Q: Here is the target, a DUF1840 domain-containing protein from Gammaproteobacteria: MLVTFETQAHANITMFGEVAVTLLKLMGLSGTVPGALLAADVPAALERLRQAVAEQSDVPLDPAREPAAKDTGEERHVSLGHRALPLIKLLEDAAAAGQNVMWDNP

And the starting design, an 85-residue minibinder: SLVAILDKALKINRKTRFTIHRIVKRIYQKLLKIINKLLGKTSKSGKKAKKKLKRIFMNIAYGYMRKFEKADVALRKAKKKAENQ

Computed backbone of the complex, before any changes:
């Protein structure tokens, strides 16, 4: 399942639904698809997502943990914060431009 | 029970959100096809009309989606409170 985030202020972003739902919940939302944020609600959702990503970034690196092949579950687990970065940019642009955000299956 | 009632309300909220959005999206898609037919798929005036239509659709969708999300959050909080009693 794919989910596309859309705003007038940024190019569309498409990601796997499992990742999208996780990021939506980190934003303080239900994770339900389809959904939307009005412009007035975008800054609070952005801040919640930034805080969640920052907490993940503050976790010490595990030097005993070797890089796995890109098709393993470890890449998915480790990269959640990395996958959040495109959505953070979209939310930043929407907040700065006072624009709504919507997400839906394509 | 209260938990069961709140579960049913959550399911209705989510199903209603999906149903309304599907109907509104279908109407939007039909209107896009009409614009393409009347003005041409690649014409400057057709592109301008489709941009305006998309803005209208997005504004309508934002309205009902926000209301359903607020209700979902409130119902989930009430359910969690009921489960902890």
């Amino acid at each position: 399942m794919l989910v596309t985030f859309e705003t007038q202020a940024h190019a569309n972003i498409t990601m796997f639904g499992e990742v999208a739902v996780t990021l939506l919940k980190l934003m303080g939302l239900s994770g339900t698809v389809p959904g939307a944020l009005l412009a007035a609600d975008v800054p609070a959702a952005l801040e919640r997502l930034r805080q969640a990503v920052a907490e993940q970034s503050d976790v010490p690196l595990d030097p005993a943990r070797e890089p796995a092949a890109k098709d393993t579950g470890e890449e998915r687990h480790v990269s959640l914060g990395h996958r959040a970065l495109p959505l953070i940019k979209l939310l930043e642009d929407a907040a700065a431009a006072g624009q709504n955000v919507m997400w839906d299956n394509p | 029970s209260l938990v069961a009632i709140l579960d049913k309300a959550l399911k209705i909220n989510r199903k209603t959100r999906f149903t309304i959005h599907r109907i509104v999206k279908r109407i939007y898609q039909k209107l896009l096809k009409i614009i393409n037919k009347l003005l041409g798929k690649t014409s400057k005036s057709g592109k301008k009309a489709k941009k305006k239509l998309k803005r209208i659709f997005m504004n309508i969708a934002y309205g009902y989606m926000r209301k359903f999300e607020k209700a979902d959050v409130a119902l989930r909080k009430a359910k969690k409170k009921a489960e902890n009693q």

How does it sit?

A: It presents two helices. From the first, R17 hydrogen-bonds to the backbone of target P34, while H21 and K25 engage target D104. From the second, M58 and Y62 rest against target M102, M65 covers target P34, G35 and A36, and E69 hydrogen-bonds to target S30. These structures and all changes in binding come from computation, not measurement.

Q: What does E69->D do in the binder's second helix?

A: It is predicted to weaken binding. Glutamate hydrogen-bonds to both the side chain and backbone of target S30. Aspartate has the same charge but is shorter, and this candidate cannot be placed reliably.

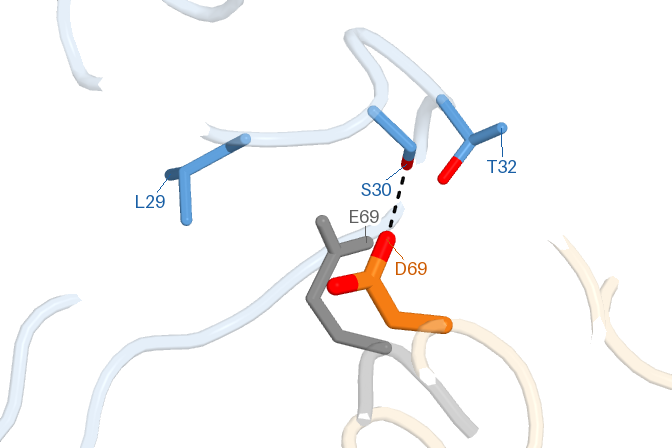
E69->D near target L29, S30 and T32, with the old side chain gray, the new one orange and target residues blue. Here and below, any dashes link polar atoms that lie close in one sampled model; the text goes by what most predictions agree on, which may be fewer bonds.

Q: And R14->K, in the first helix?

A: Predicted binding is essentially unchanged. Either side chain only grazes target T32, so the start remains the working design.

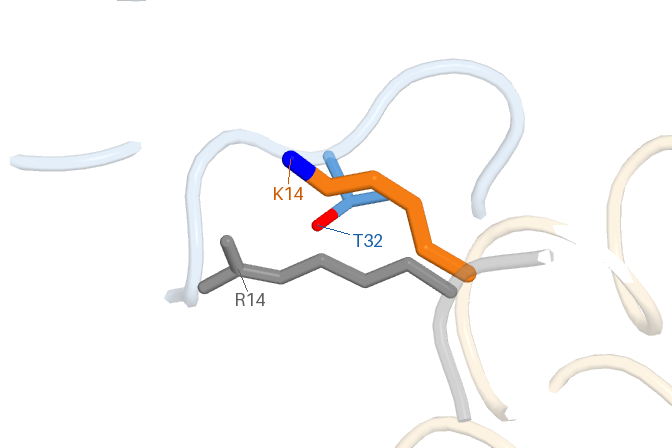
R14->K beside target T32.

Q: What about H21->R, further along that helix?

A: That is computed to be unfavorable. Arginine turns the hydrogen bond to target D104 into a salt bridge but loses contact with target M102. The compact histidine ring may simply fit better.

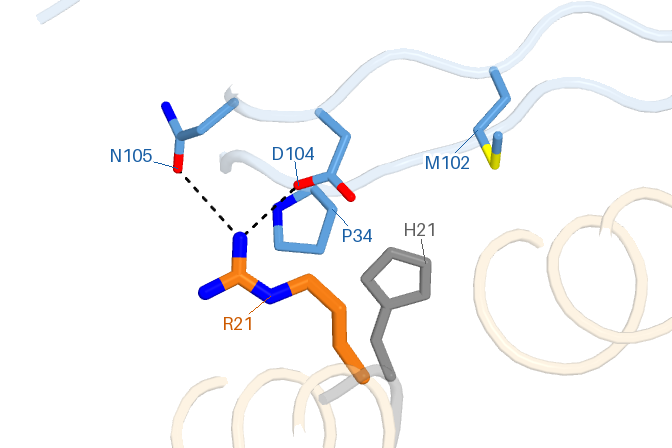
H21->R with target P34, M102 and D104.

Q: How does R17->F fare?

A: This candidate is expected to be a weaker binder. Phenylalanine lies against target P34 but cannot donate arginine's hydrogen bond to that residue's backbone, suggesting that the loop needs a polar partner here.

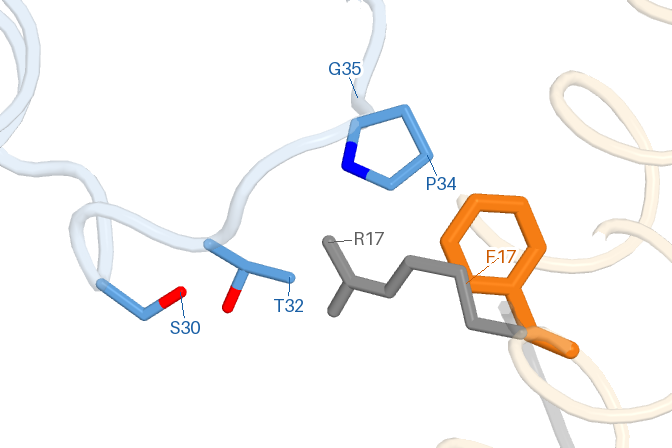
R17->F near target T32 and P34.

Q: Suppose R17->S comes with M58->N?

A: Together they are predicted to weaken binding greatly, and no trustworthy pose emerges. Serine may be too short to reach the backbone of target P34, and asparagine removes a nonpolar partner of target M102. Their effects cannot be separated.

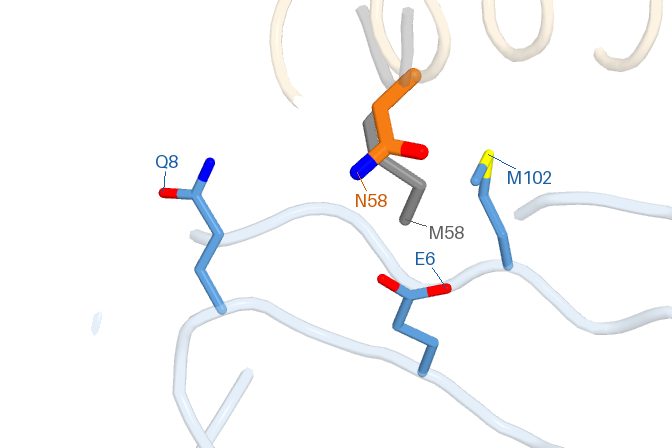
M58->N with target E6, Q8 and M102.

Q: What happens with M65->E?

A: It is computed to be highly unfavorable. Methionine covers target P34, G35 and A36, whereas glutamate leaves the binder's placement uncertain. Burying a charge on that nonpolar patch is probably costly.

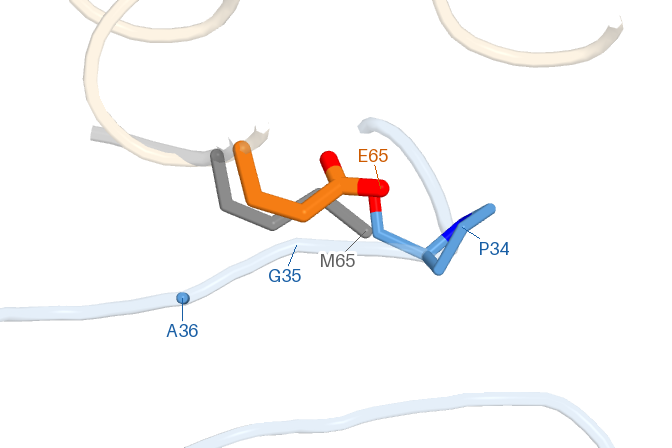
M65->E by target P34, G35 and A36.

Q: And H21->I?

A: A much weaker binder is expected, with no dependable pose. Isoleucine cannot replace histidine's hydrogen bond to target D104, which is a plausible cause.

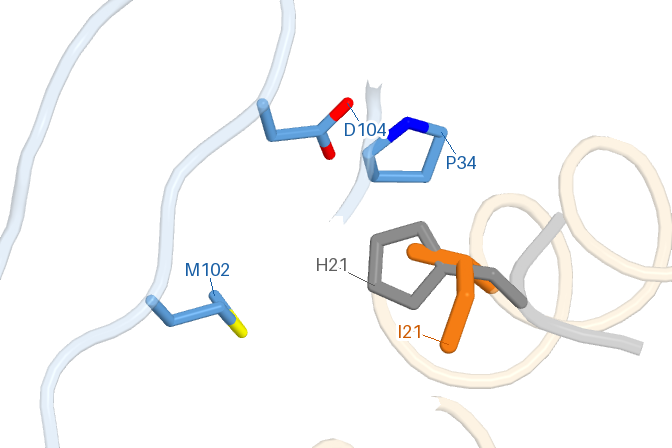
H21->I near target P34, M102 and D104.

Q: What does M65->L do?

A: It is predicted to strengthen binding greatly. Leucine keeps the contacts with target P34, G35 and A36 and adds target M102, so its branched shape seems to fill the space between loop and strands well. Binder R14 also gains a hydrogen bond to target T32, though binder Y62 leaves target A36. This becomes the working design.

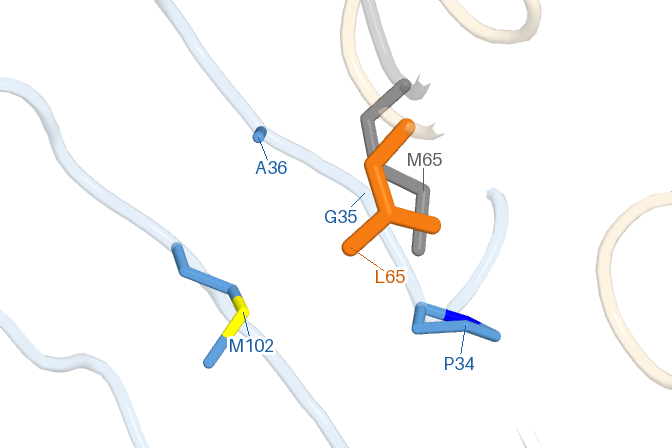
M65->L among target P34, G35, A36 and M102.

Q: On that design, how about K33->R with E69->D?

A: The pair is computed to be very unfavorable. Binder position 33 has no lasting target contact either way. At 69, glutamate's hydrogen bonds to target S30 and contacts with target L29 and W103 shrink to a light touch on S30. That points toward the aspartate, though this candidate does not isolate it.

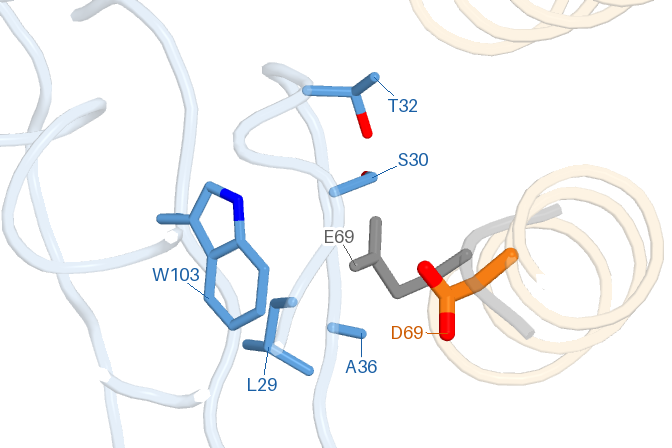
E69->D with target L29, S30 and W103.

Q: And R55->Q, in the second helix?

A: It is computed to be about neutral. Both residues merely brush target Q8, so the charge appears to matter little. R55 stays.

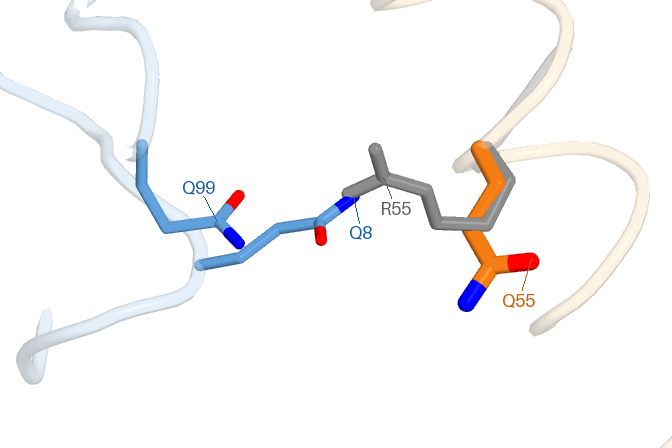
R55->Q near target Q8 and Q99.

Q: What if E69->D is paired with R76->Q?

A: This candidate is expected to be a weaker binder. Aspartate retains the hydrogen bonds to target S30 here but loses target W103. Glutamine keeps arginine's bond to the backbone of target S30 while resting less closely against it. Binder R14 and K25 also lose hydrogen bonds, and other contacts form, so no single cause stands out.

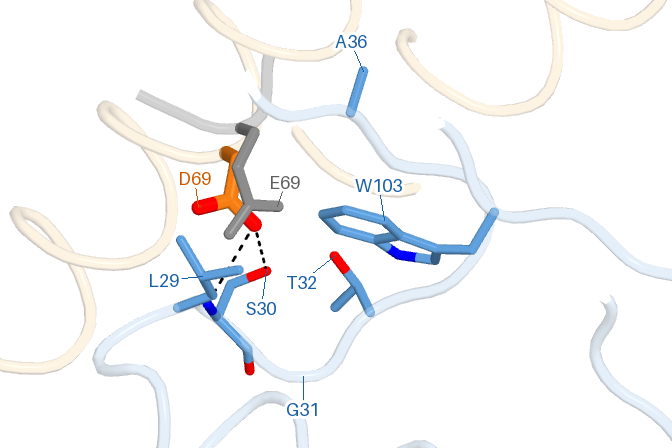
E69->D beside target L29, S30, G31 and W103.

Q: How does L65->Y compare with the working design?

A: It is predicted to weaken binding sharply, and the complex has no reliable arrangement. Tyrosine is probably too bulky for leucine's place between target P34 and M102.

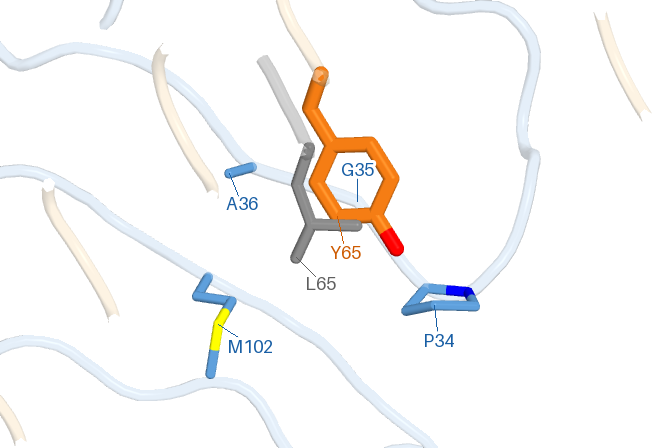
L65->Y with target P34, G35, A36 and M102.

Q: What about E69->Y?

A: That is computed to be strongly unfavorable, with no convincing pose. A large, uncharged ring likely cannot reproduce glutamate's hydrogen bonding to target S30.

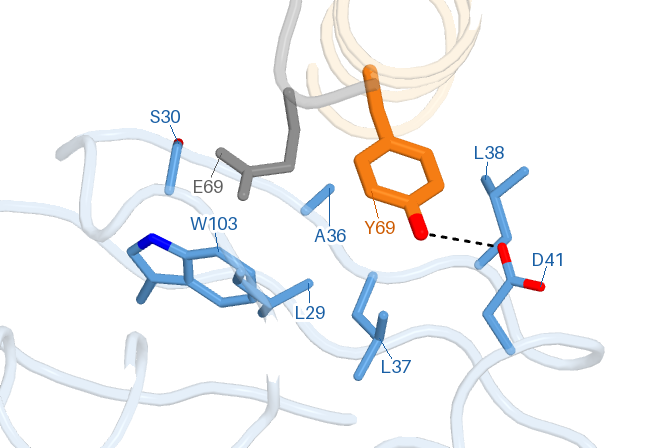
E69->Y near target L29, S30 and W103.

Q: And R17->E together with L65->V?

A: A far weaker binder is expected, and its placement is unresolved. Glutamate cannot donate a hydrogen bond to the backbone of target P34, and valine may fall short of target M102. Either or both could be responsible.

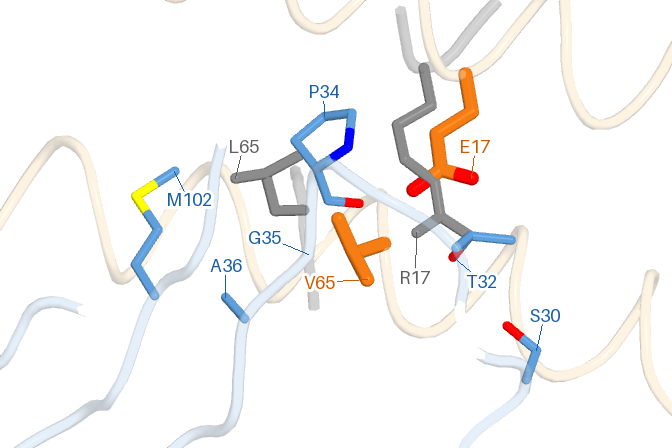
L65->V and R17->E with target T32, P34, A36 and M102.

Q: What does R14->Y change?

A: Binding is predicted to stay about level. Tyrosine still leans on target T32 without arginine's hydrogen bond, so that bond looks dispensable. The working design keeps R14.

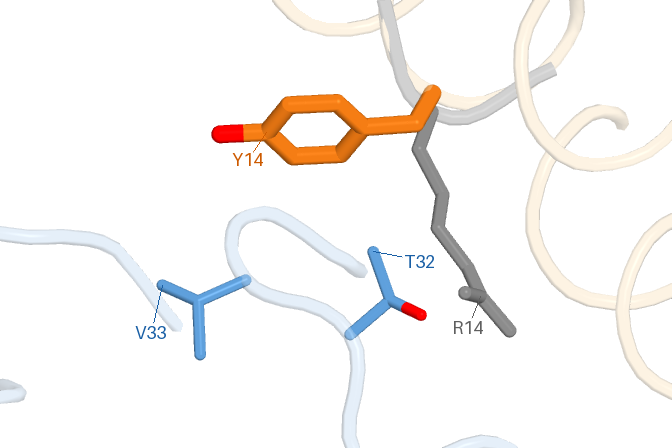
R14->Y beside target T32 and V33.

Q: How about R17->K?

A: It is computed to be favorable. Lysine preserves the contact and backbone hydrogen bond with target P34 and adds a hydrogen bond to target T32, while binder R14 and D72 lose theirs to that threonine. Its compact amino group may bridge the two loop sites more neatly. The mutation is carried forward.

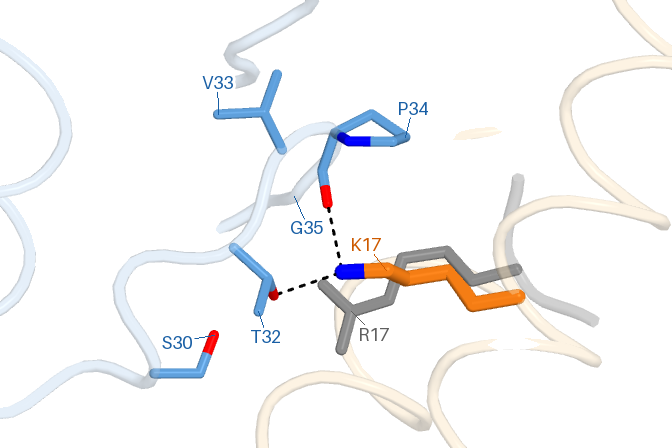
R17->K near target T32, V33 and P34.

Q: And K54->H with R76->Q?

A: Together they are predicted to strengthen binding. Histidine replaces a salt bridge to target E6 with a hydrogen bond. Glutamine bonds to the backbone of target S30, where arginine in the working design bonds to that of target L29. Binder E69 shifts from target L29 toward target S30 and W103, and binder V73 also meets that serine. Neither mutation can take sole credit, and both join the working design.

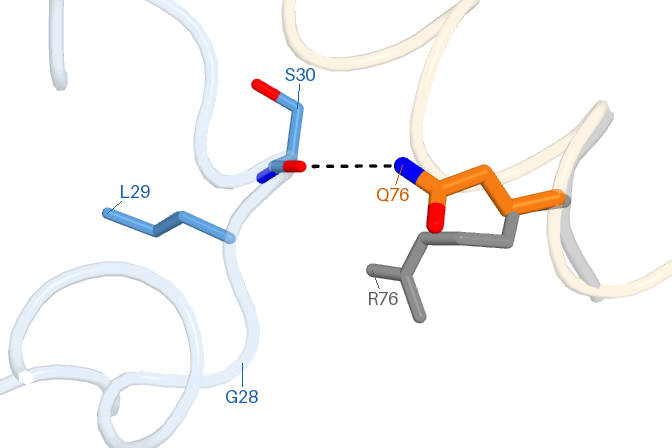
R76->Q by target G28, L29 and S30.

Q: What happens with H21->M?

A: The candidate is expected to be a much weaker binder. Methionine touches target P34 and M102 but gives up the hydrogen bond to target D104. As with isoleucine, nonpolar bulk seems a poor substitute for that polar link.

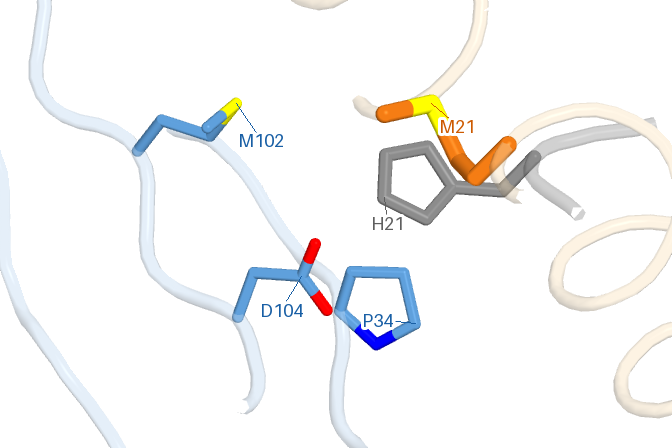
H21->M with target P34, M102 and D104.

Q: And Y62->T?

A: The computed effect is roughly neutral. Tyrosine lies along target N100, V101 and M102, while threonine contacts target A36 and N100 and hydrogen-bonds to the latter. Gains and losses may cancel, and Y62 is retained.

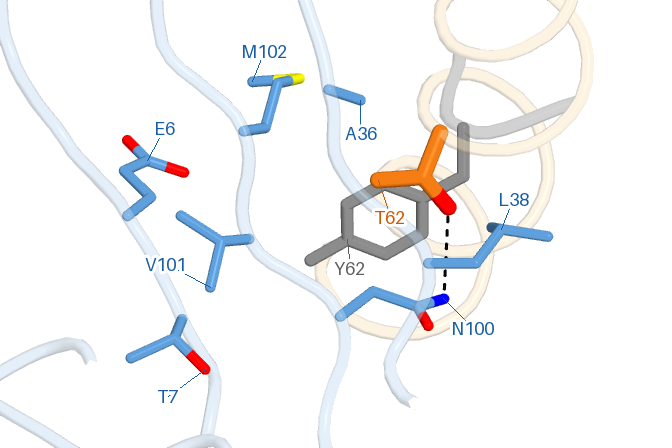
Y62->T near target A36, N100, V101 and M102.

Q: Which design comes out best overall?

A: The one carrying M65->L, R17->K, K54->H and R76->Q. It is expected to be a far stronger binder than the start, and its interface is predicted with confidence. Its sequence is: SLVAILDKALKINRKTKFTIHRIVKRIYQKLLKIINKLLGKTSKSGKKAKKKLHRIFMNIAYGYLRKFEKADVALQKAKKKAENQ

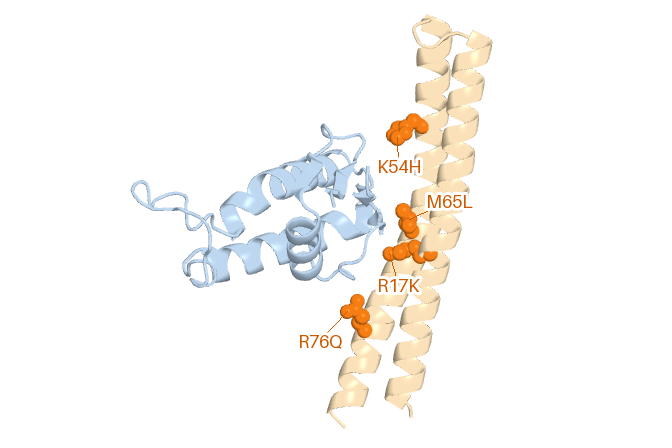
The final complex, with the target pale blue, the binder pale orange and side chains that differ from the start as orange spheres.

Q: So what does this target want from a binder?

A: The predictions favor a fitted nonpolar center surrounded by specific hydrogen bonds. That means leucine at binder position 65 against target P34, G35, A36 and M102, lysine at 17 bonding to target T32 and P34, histidine at 21 for target D104, and glutamate at 69 for target S30. Histidine at 54 and glutamine at 76 are favored as a pair, while binder positions 14, 55 and 62 tolerate the substitutions examined. The predictions argue against an acidic or bulky aromatic residue at 65, a nonpolar one at 17 or 21, arginine at 21, and aspartate or tyrosine at 69.